Q: A histidine sits among aromatic and aliphatic side chains on the sheet of a bacterial BrnT family toxin. That toxin is the target, and the starting design is an 86-residue minibinder.

Target: MKEIIFEWDENKNQLNKVKHRIDFEEAKTVFYDDDAILFDDPDHSLEEERFLILGITEHDKLCIVSHCYRGEDNIIRIISARKATKNETKTYIRFAGGGRL

Starting design: MELKSITFEFEADGKTLTIDLEKYGEHVIKVKADGSDGSSIQFFVYYDDGRLWVPVKNSLKNIPVYYEVIRELRRAIREFFRLLRQ

Predicted starting complex, target first:
């Protein structure tokens, strides 16, 4: 029912552009990939629950986007984005289109 | 028996959710969540290297449901994957 709102820290966005060549506006587009995969982030779950979403951006990059979700307000806060690893790529390919039987 | 499954329930948002976990592949669990209100959702959870992955197929409108299910089920899904490794 509520609309999803995306937010981020602009300083982190600029650092992510420099480090990973991906800005958060592009990273946001991963959430519109119908074949995206959402998973928990055990390395960063101590303070606020963090999640990862693996999917293809509007520029055809397969990326991992680290984010938090606040269910009360339907806010997705983007924390970082990077290109997928080889193992993450295998996972994405395995599930892309494979949920149909 | 080649497939393992478990079923359990918990309450969320004023309704009872019945959750079925079924082994679907080497690292893949099929999750079916049925609400007492007649709602139903199915998705796959992938477990590898200590992480759970949930494909968010079929649109952004389902993403909030996936977050809520993962939060409520995180320990149960992790325990199920532990049992599968035995």
């Amino acid at each position: 029912m509520k609309e999803i709102i995306f937010e981020w820290d602009e300083n982190k966005n600029q650092l992510n552009k420099v480090k990973h060549r991906i800005d958060f506006e592009e990273a946001k587009t991963v959430f519109y990939d119908d074949d995206a995969i959402l998973f928990d982030d055990p390395d960063h779950s101590l303070e606020e629950e963090r999640f990862l979403i693996l999917g293809i951006t509007e520029h055809d990059k397969l990326c991992i986007v680290s984010h938090c979700y606040r269910g009360e307000d339907n806010i997705i806060r983007i924390i970082s984005a990077r290109k997928a690893t080889k193992n993450e790529t295998k996972t994405y390919i395995r599930f892309a289109g494979g949920g149909r039987l | 028996m080649e497939l393992k499954s478990i079923t359990f329930e918990f309450e969320a948002d004023g309704k009872t959710l019945t959750i079925d976990l079924e082994k679907y592949g080497e690292h893949v669990i099929k999750v079916k969540a049925d609400g007492s209100d007649g709602s139903s959702i199915q998705f796959f959870v992938y477990y590898d290297d200590g992480r759970l992955w949930v494909p968010v197929k079929n649109s952004l409108k389902n993403i909030p449901v996936y977050y809520e299910v993962i939060r409520e089920l995180r320990r149960a899904i992790r325990e199920f994957f532990r049992l599968l490794r035995q």

How do they meet?

A: The binder's fifth strand pairs with the target's backbone around Leu38 and Asp40, while its helix lies across the sheet bearing that histidine, His67. All structures and binding changes here are computed predictions, not experimental observations. Mutations are always in the binder, and each design is compared with the template, the best design so far.

Q: Gly50, in a loop grazing target Pro42, goes to Trp, and helix residue Tyr67 to Asn. The tyrosine packs against target Leu38, Phe51, His67 and Tyr69 and hydrogen-bonds to the histidine. What happens?

A: The pair is predicted to impair binding and is dropped. No reliable pose emerges. Asparagine may be too small to replace the ring, though the tryptophan could also contribute.

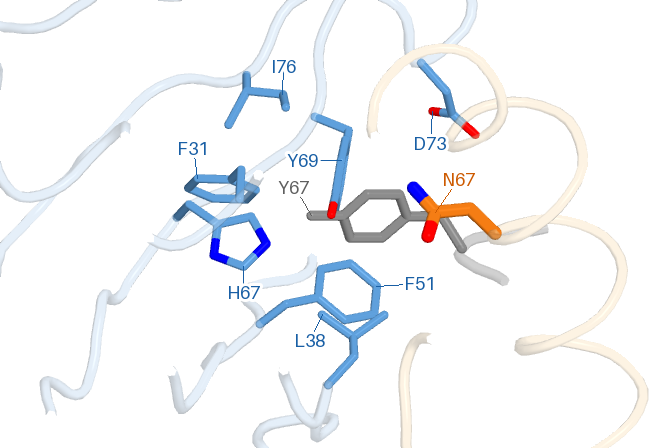
Tyr67 to Asn near target Leu38, Phe51, His67 and Tyr69, with the old side chain gray, the new one orange and target residues blue. Here and below, any dashes link polar atoms that lie close in one sampled model; a bond that most other predictions lack is treated as absent in the text.

Q: What about Val56 to Leu? This loop valine touches target Ala36 and Leu38 and shares a backbone hydrogen bond with Ala36.

A: It scores level with the template, which stays. Its placement is uncertain, so the tie says little about leucine's fit.

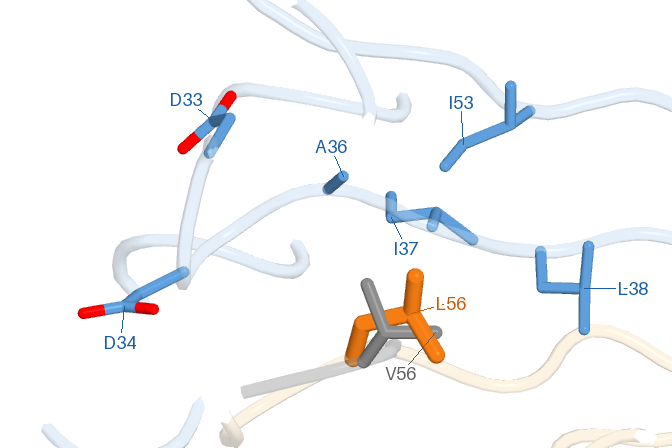
Val56 to Leu beside target Ala36, Ile37 and Leu38.

Q: Loop residue Asn58, brushing target Asp34, goes to Gly, and helix residue Ile63, resting on target Phe31, goes to Leu. The result?

A: This design scores above the template and replaces it. Gly58 still brushes Asp34, Leu63 lightly touches target Ile4, Phe31 and Ile76, and binder Tyr24 leaves target Leu101. These contacts don't explain the gain; glycine may ease the turn into the helix, and leucine generally suits helices.

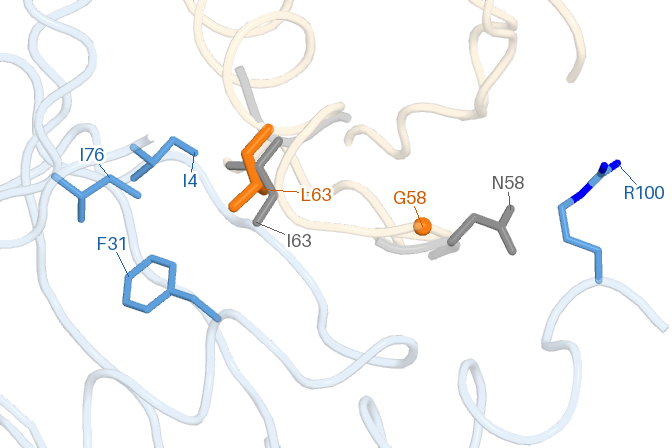
Ile63 to Leu and Asn58 to Gly, with target Ile4, Phe31 and Ile76.

Q: Take Leu52 to Met with Gly58 to Ala. The strand leucine packs on target Asp40 and makes two hydrogen bonds to it through its backbone; the glycine skims target Asp34.

A: Predicted binding weakens, so neither is kept. Met52 loses one of those bonds, Ala58 grazes several target residues, and binder Lys57 loses its salt bridge to target Asp35. Either mutation could be unsettling the strand and loop.

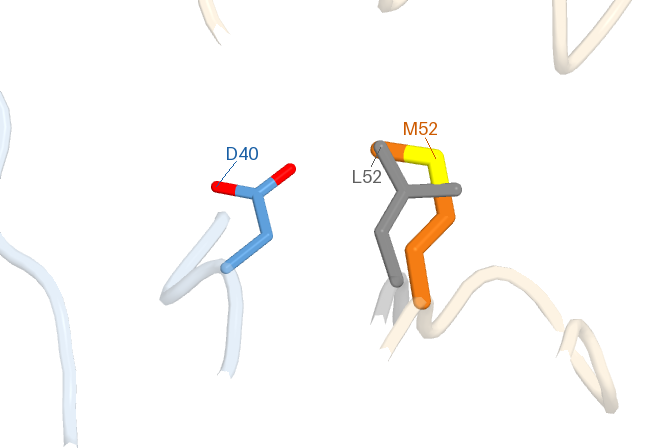
Leu52 to Met beside target Asp40.

Q: And Arg78 to Lys? In this template the helix arginine has no consistent partner.

A: Predicted binding is essentially unchanged, and arginine stays. Lysine forms a salt bridge with target Asp40, as arginine did in the starting design, so the two seem interchangeable.

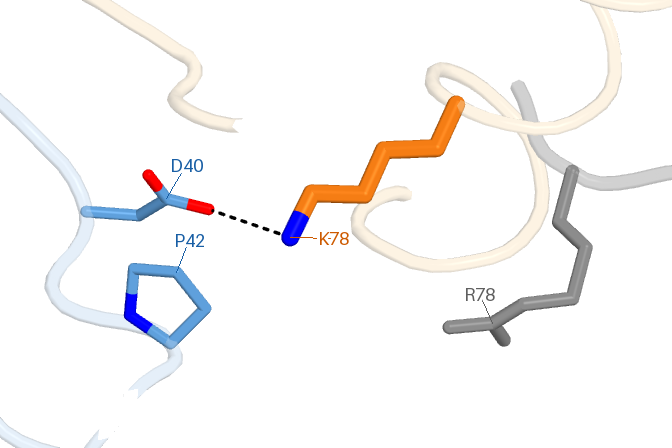
Arg78 to Lys near target Asp40 and Pro42.

Q: Strand residue Val54 hydrogen-bonds with target Leu38, backbone to backbone. How does Val54 to Met fare?

A: It scores below the template and is set aside. The backbone bond survives, so the cost may lie in losing valine's beta-branched shape, which favors strands.

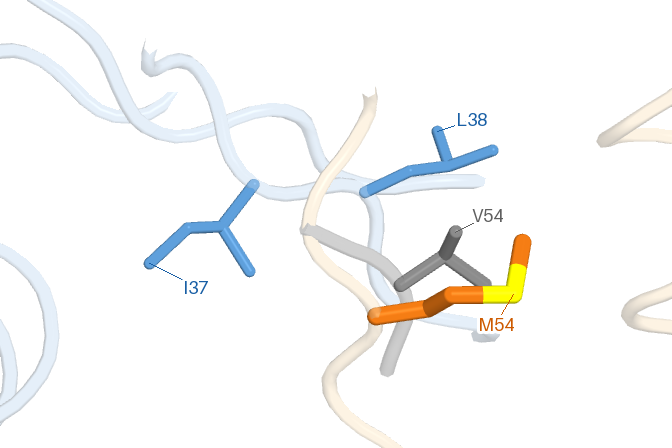
Val54 to Met beside target Ile37 and Leu38.

Q: Suppose loop residue Ser59, barely reaching target Asp34, goes to Trp, and Leu63, loosely touching target Ile4, Phe31 and Ile76, goes to Phe?

A: The predicted loss of binding is large, and the template stands. There is no dependable pose. One or both rings may crowd the start of the helix.

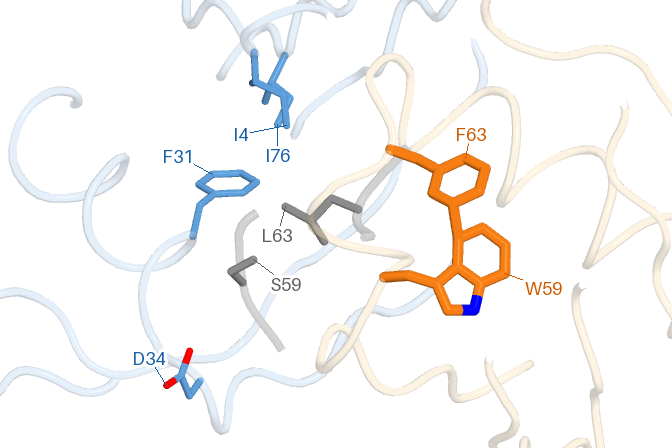
Leu63 to Phe and Ser59 to Trp, laid onto the template's pose, with target Ile4, Phe31, Asp34 and Ile76.

Q: What of Leu60 to Val with Tyr67 to Leu? Leu60, on the helix, meets target Phe6, Phe31 and Tyr32; Tyr67 has its earlier partners plus target Ile76.

A: The design scores far below the template and is discarded, with no convincing pose. Both side chains shrink, probably leaving hydrophobic surface uncovered, and leucine cannot hydrogen-bond to target His67.

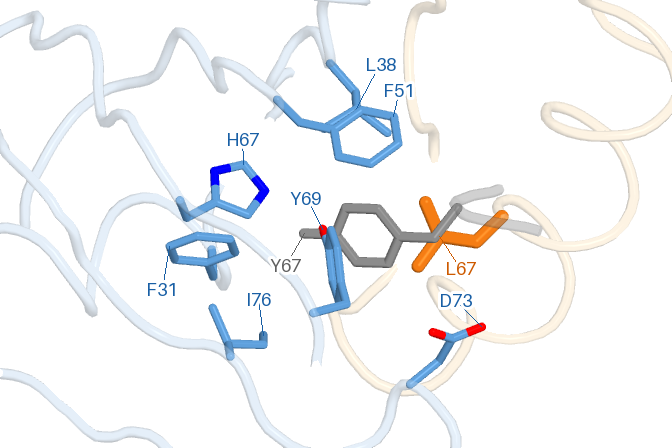
Tyr67 to Leu among target Leu38, Phe51, His67, Tyr69 and Ile76.

Q: Now Tyr46, a fourth-strand residue lying on target Phe95, goes to Glu, while Tyr67, in the same pocket as before, goes to Ile.

A: This is predicted to impair binding severely and is not kept. The pose is again unresolved. Every Tyr67 replacement has coincided with that, suggesting an anchor, although each came with a second mutation.

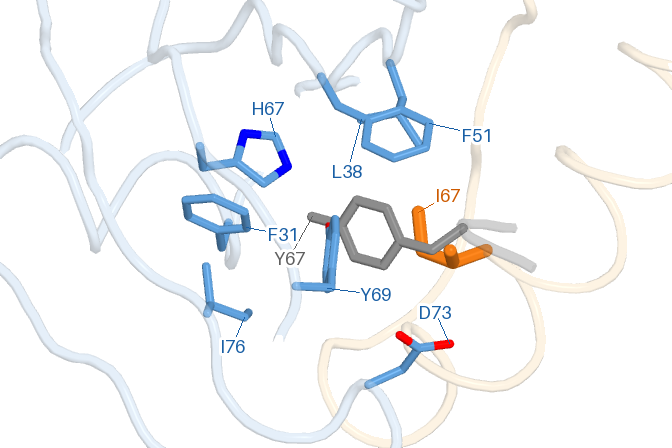
Tyr67 to Ile among target Leu38, Phe51, His67, Tyr69 and Ile76.

Q: Trp53, on the pairing strand, contacts target Ile37, Phe39 and Phe95. What does Trp53 to Gln do?

A: It is predicted to improve binding and joins the template. Glutamine keeps only Phe39, while binder Leu60 picks up target Ile4, as it also did in designs that gained nothing. The contacts offer no clear reason; perhaps the bulky ring hindered the strand's seating.

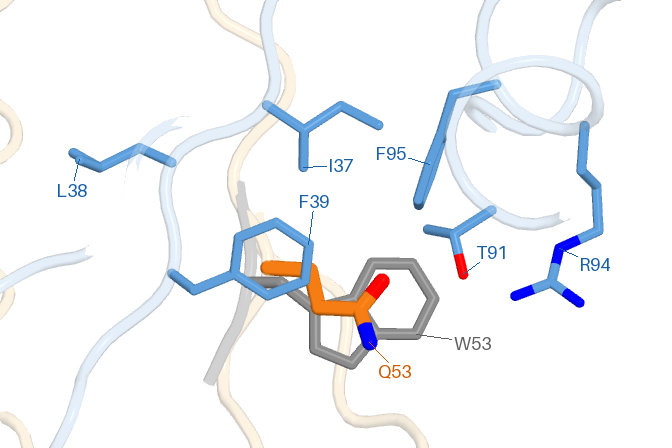
Trp53 to Gln near target Ile37, Phe39 and Phe95.

Q: Consider strand residues Val28 to Leu and Arg51 to Glu. Val28 grazes target Leu101. Arg51 lies on target Phe39, hydrogen-bonds to the Asp40 backbone and forms a salt bridge with Asp41.

A: Together they score far below the template and are dropped. Leu28 has no lasting contact, Glu51 only brushes Phe39, and binder Leu52 loses a bond to Asp40. Negative charge beside two aspartates is the likelier cause, though it isn't tested alone.

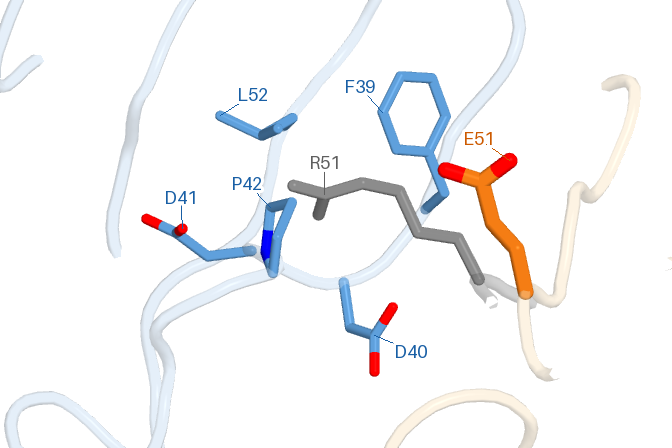
Arg51 to Glu near target Phe39, Asp40 and Asp41.

Q: How about Tyr46 to Glu by itself? Here the tyrosine touches target Phe95 and Leu101.

A: The mutation is predicted to impair binding, so tyrosine remains. Glutamate still touches Phe95 and gains a salt bridge with target Arg94, but loses Leu101. An exposed ion pair apparently doesn't repay the lost aromatic packing.

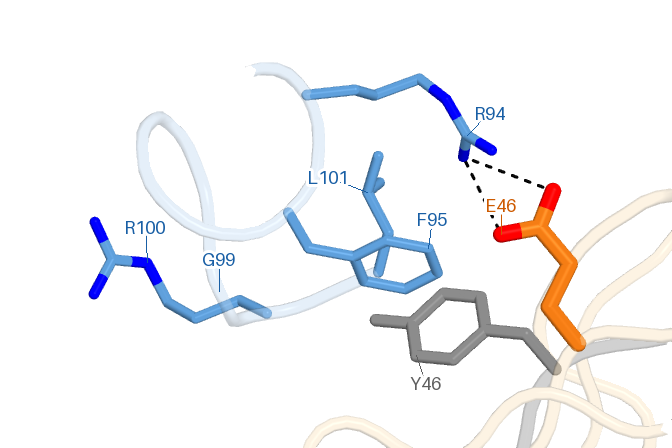
Tyr46 to Glu near target Arg94, Phe95 and Leu101.

Q: Loop residue Asp13 lies just within reach of target Lys2 and Gly71. What comes of Asp13 to Asn?

A: It ties with the template and isn't adopted. Asparagine hydrogen-bonds to the backbone of target Gly71 and Glu72, while binder Lys61 leaves target Met1. The new bonds may merely replace bonds to water.

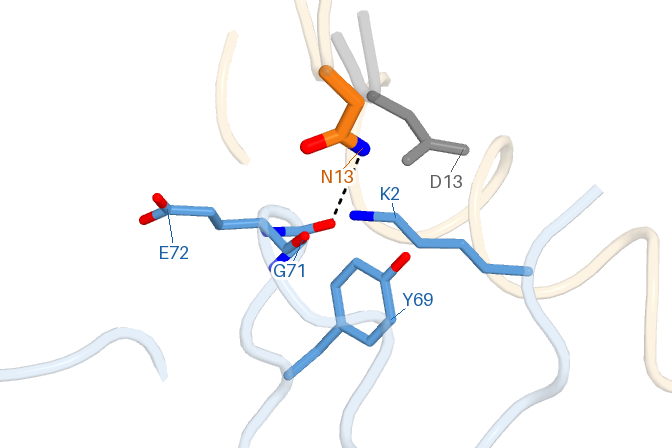
Asp13 to Asn near target Lys2, Gly71 and Glu72.

Q: And Leu52 to Val with Val56 to Ile? They pack and pair with target Asp40 and Ala36, respectively.

A: This design scores below the template, which holds. Both positions keep their contacts, but binder Pro64 loses target Ile4 and binder Tyr67 loses target Ile76. The helix may shift, though other contacts appear and the cause is unclear.

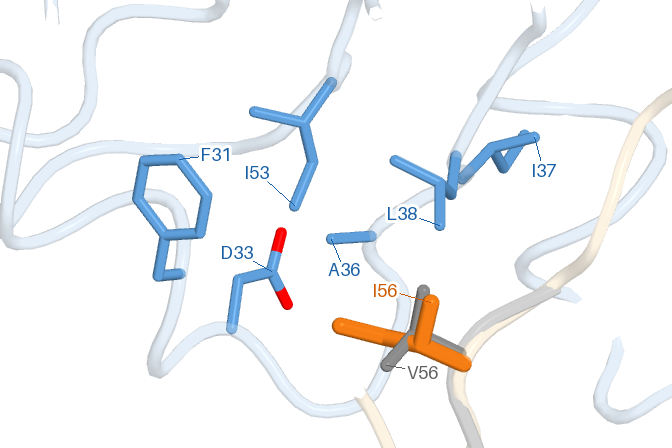
Val56 to Ile near target Ala36, Ile37 and Leu38.

Q: Asp13, still skimming target Lys2 and Gly71, goes to Gln, and helix residue Arg74, salt-bridged to target Glu49, goes to Lys. What follows?

A: The pair is predicted to improve binding, and both carry forward. Gln13 hydrogen-bonds to target Tyr69, while Lys74 keeps the salt bridge and also packs against Glu49. Glutamine's reach or lysine's closer fit could be responsible.

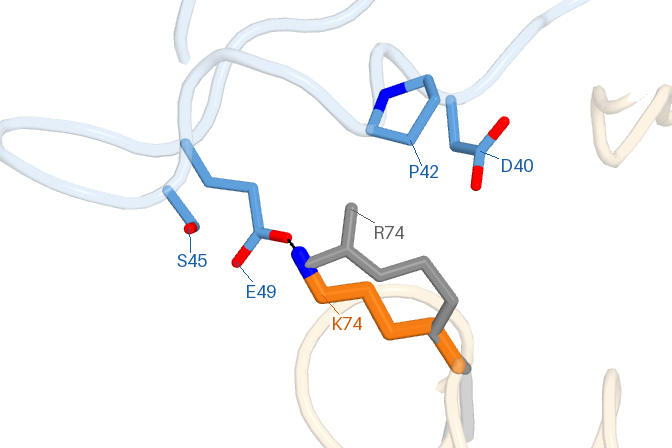
Arg74 to Lys near target Asp40, Ser45 and Glu49.

Q: On the helix, Tyr66 glances off target Leu38, and Lys74 holds target Glu49. What about Tyr66 to Met with Lys74 to His?

A: Predicted binding falls sharply, and neither stays. Met66 remains peripheral. His74 leaves Glu49 to hydrogen-bond with target Asp40, and binder Arg78 loses its salt bridge there. A short, mostly neutral histidine probably serves this acidic patch poorly, though Met66 may share the cost.

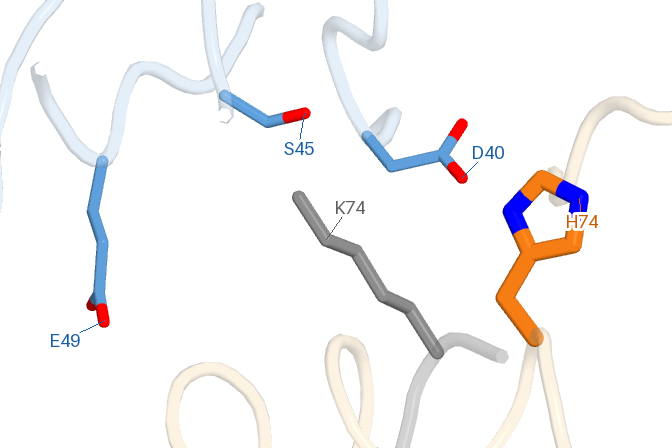
Lys74 to His near target Asp40, Ser45 and Glu49.

Q: What if Val54 goes to Ile and Val56 to Leu? Their backbones pair with target Leu38 and Ala36, respectively, and Val56 also packs on Ala36.

A: The design scores above the template and takes its place. Ile54 adds packing on Leu38, and Leu56 keeps the Ala36 contacts. Binder Gln13 also reaches target Asn74, and binder Leu63 settles on target Ile4. Isoleucine plausibly adds bulk while preserving beta-branching, but Leu56's earlier tie is too uncertain to divide the credit.

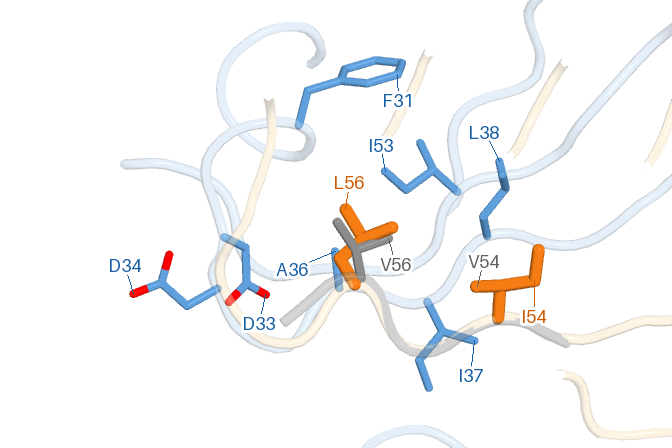
Val54 to Ile and Val56 to Leu along target Ala36, Ile37 and Leu38.

Q: Leu52, bonded to target Asp40, goes to Val, and helix residue Pro64, against target Ile4, goes to Ser. How does that compare?

A: It scores far below the template and is rejected. Val52 loses its hydrogen bonds to Asp40, and Ser64 touches target Tyr69 instead of Ile4. Valine kept those bonds earlier, so losing proline may help displace the binder, though the templates differ.

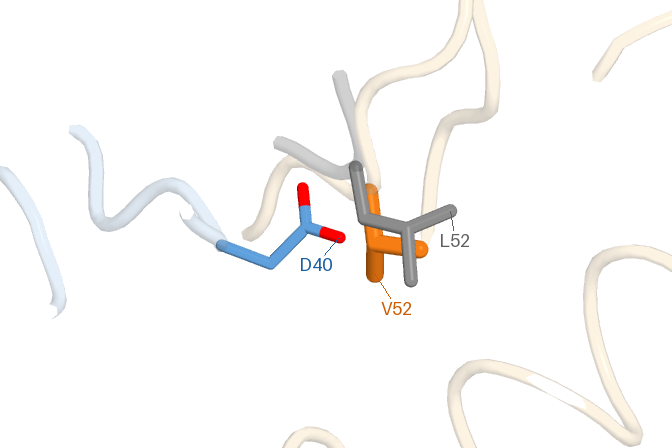
Leu52 to Val beside target Asp40.

Q: Which design is best overall?

A: The template carrying Gln13, Gln53, Ile54, Leu56, Gly58, Leu63 and Lys74. It scores far above the starting design, with a confidently predicted interface.

Final design: MELKSITFEFEAQGKTLTIDLEKYGEHVIKVKADGSDGSSIQFFVYYDDGRLQIPLKGSLKNLPVYYEVIRELKRAIREFFRLLRQ

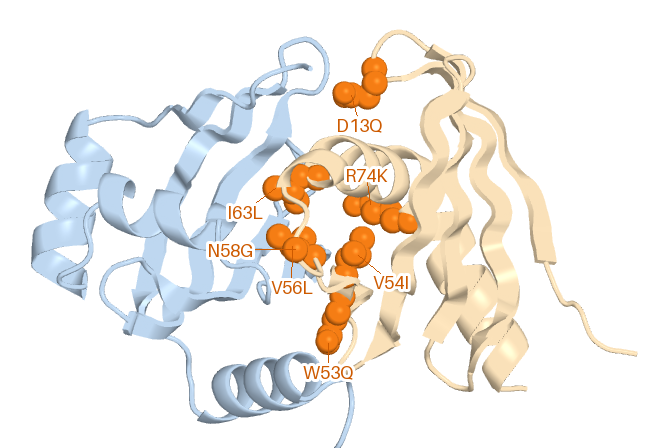
The final complex, with the target pale blue, the binder pale orange and side chains that differ from the start as orange spheres.

Q: What does this target want from a binder?

A: The predictions favor backbone pairing with target Asp40, Leu38 and Ala36 through binder Leu52, a beta-branched Ile54 and Leu56, followed by glycine at 58. Binder position 53 prefers glutamine to tryptophan, while 46 prefers tyrosine to glutamate against target Phe95.

On the binder's helix, they favor Tyr67 filling the hydrophobic patch and hydrogen-bonding to target His67, with Leu60, Leu63 and Pro64 covering the area around target Ile4. Positive side chains at binder positions 51, 74 and 78 complement target Asp41, Glu49 and Asp40, and binder Gln13 reaches target Tyr69 and Asn74.

They argue against methionine at binder position 54 and, on evidence from paired mutations, against replacing Tyr67, Leu52 or Pro64, adding large rings at 59 and 63, or removing positive charge opposite the target's acidic patch.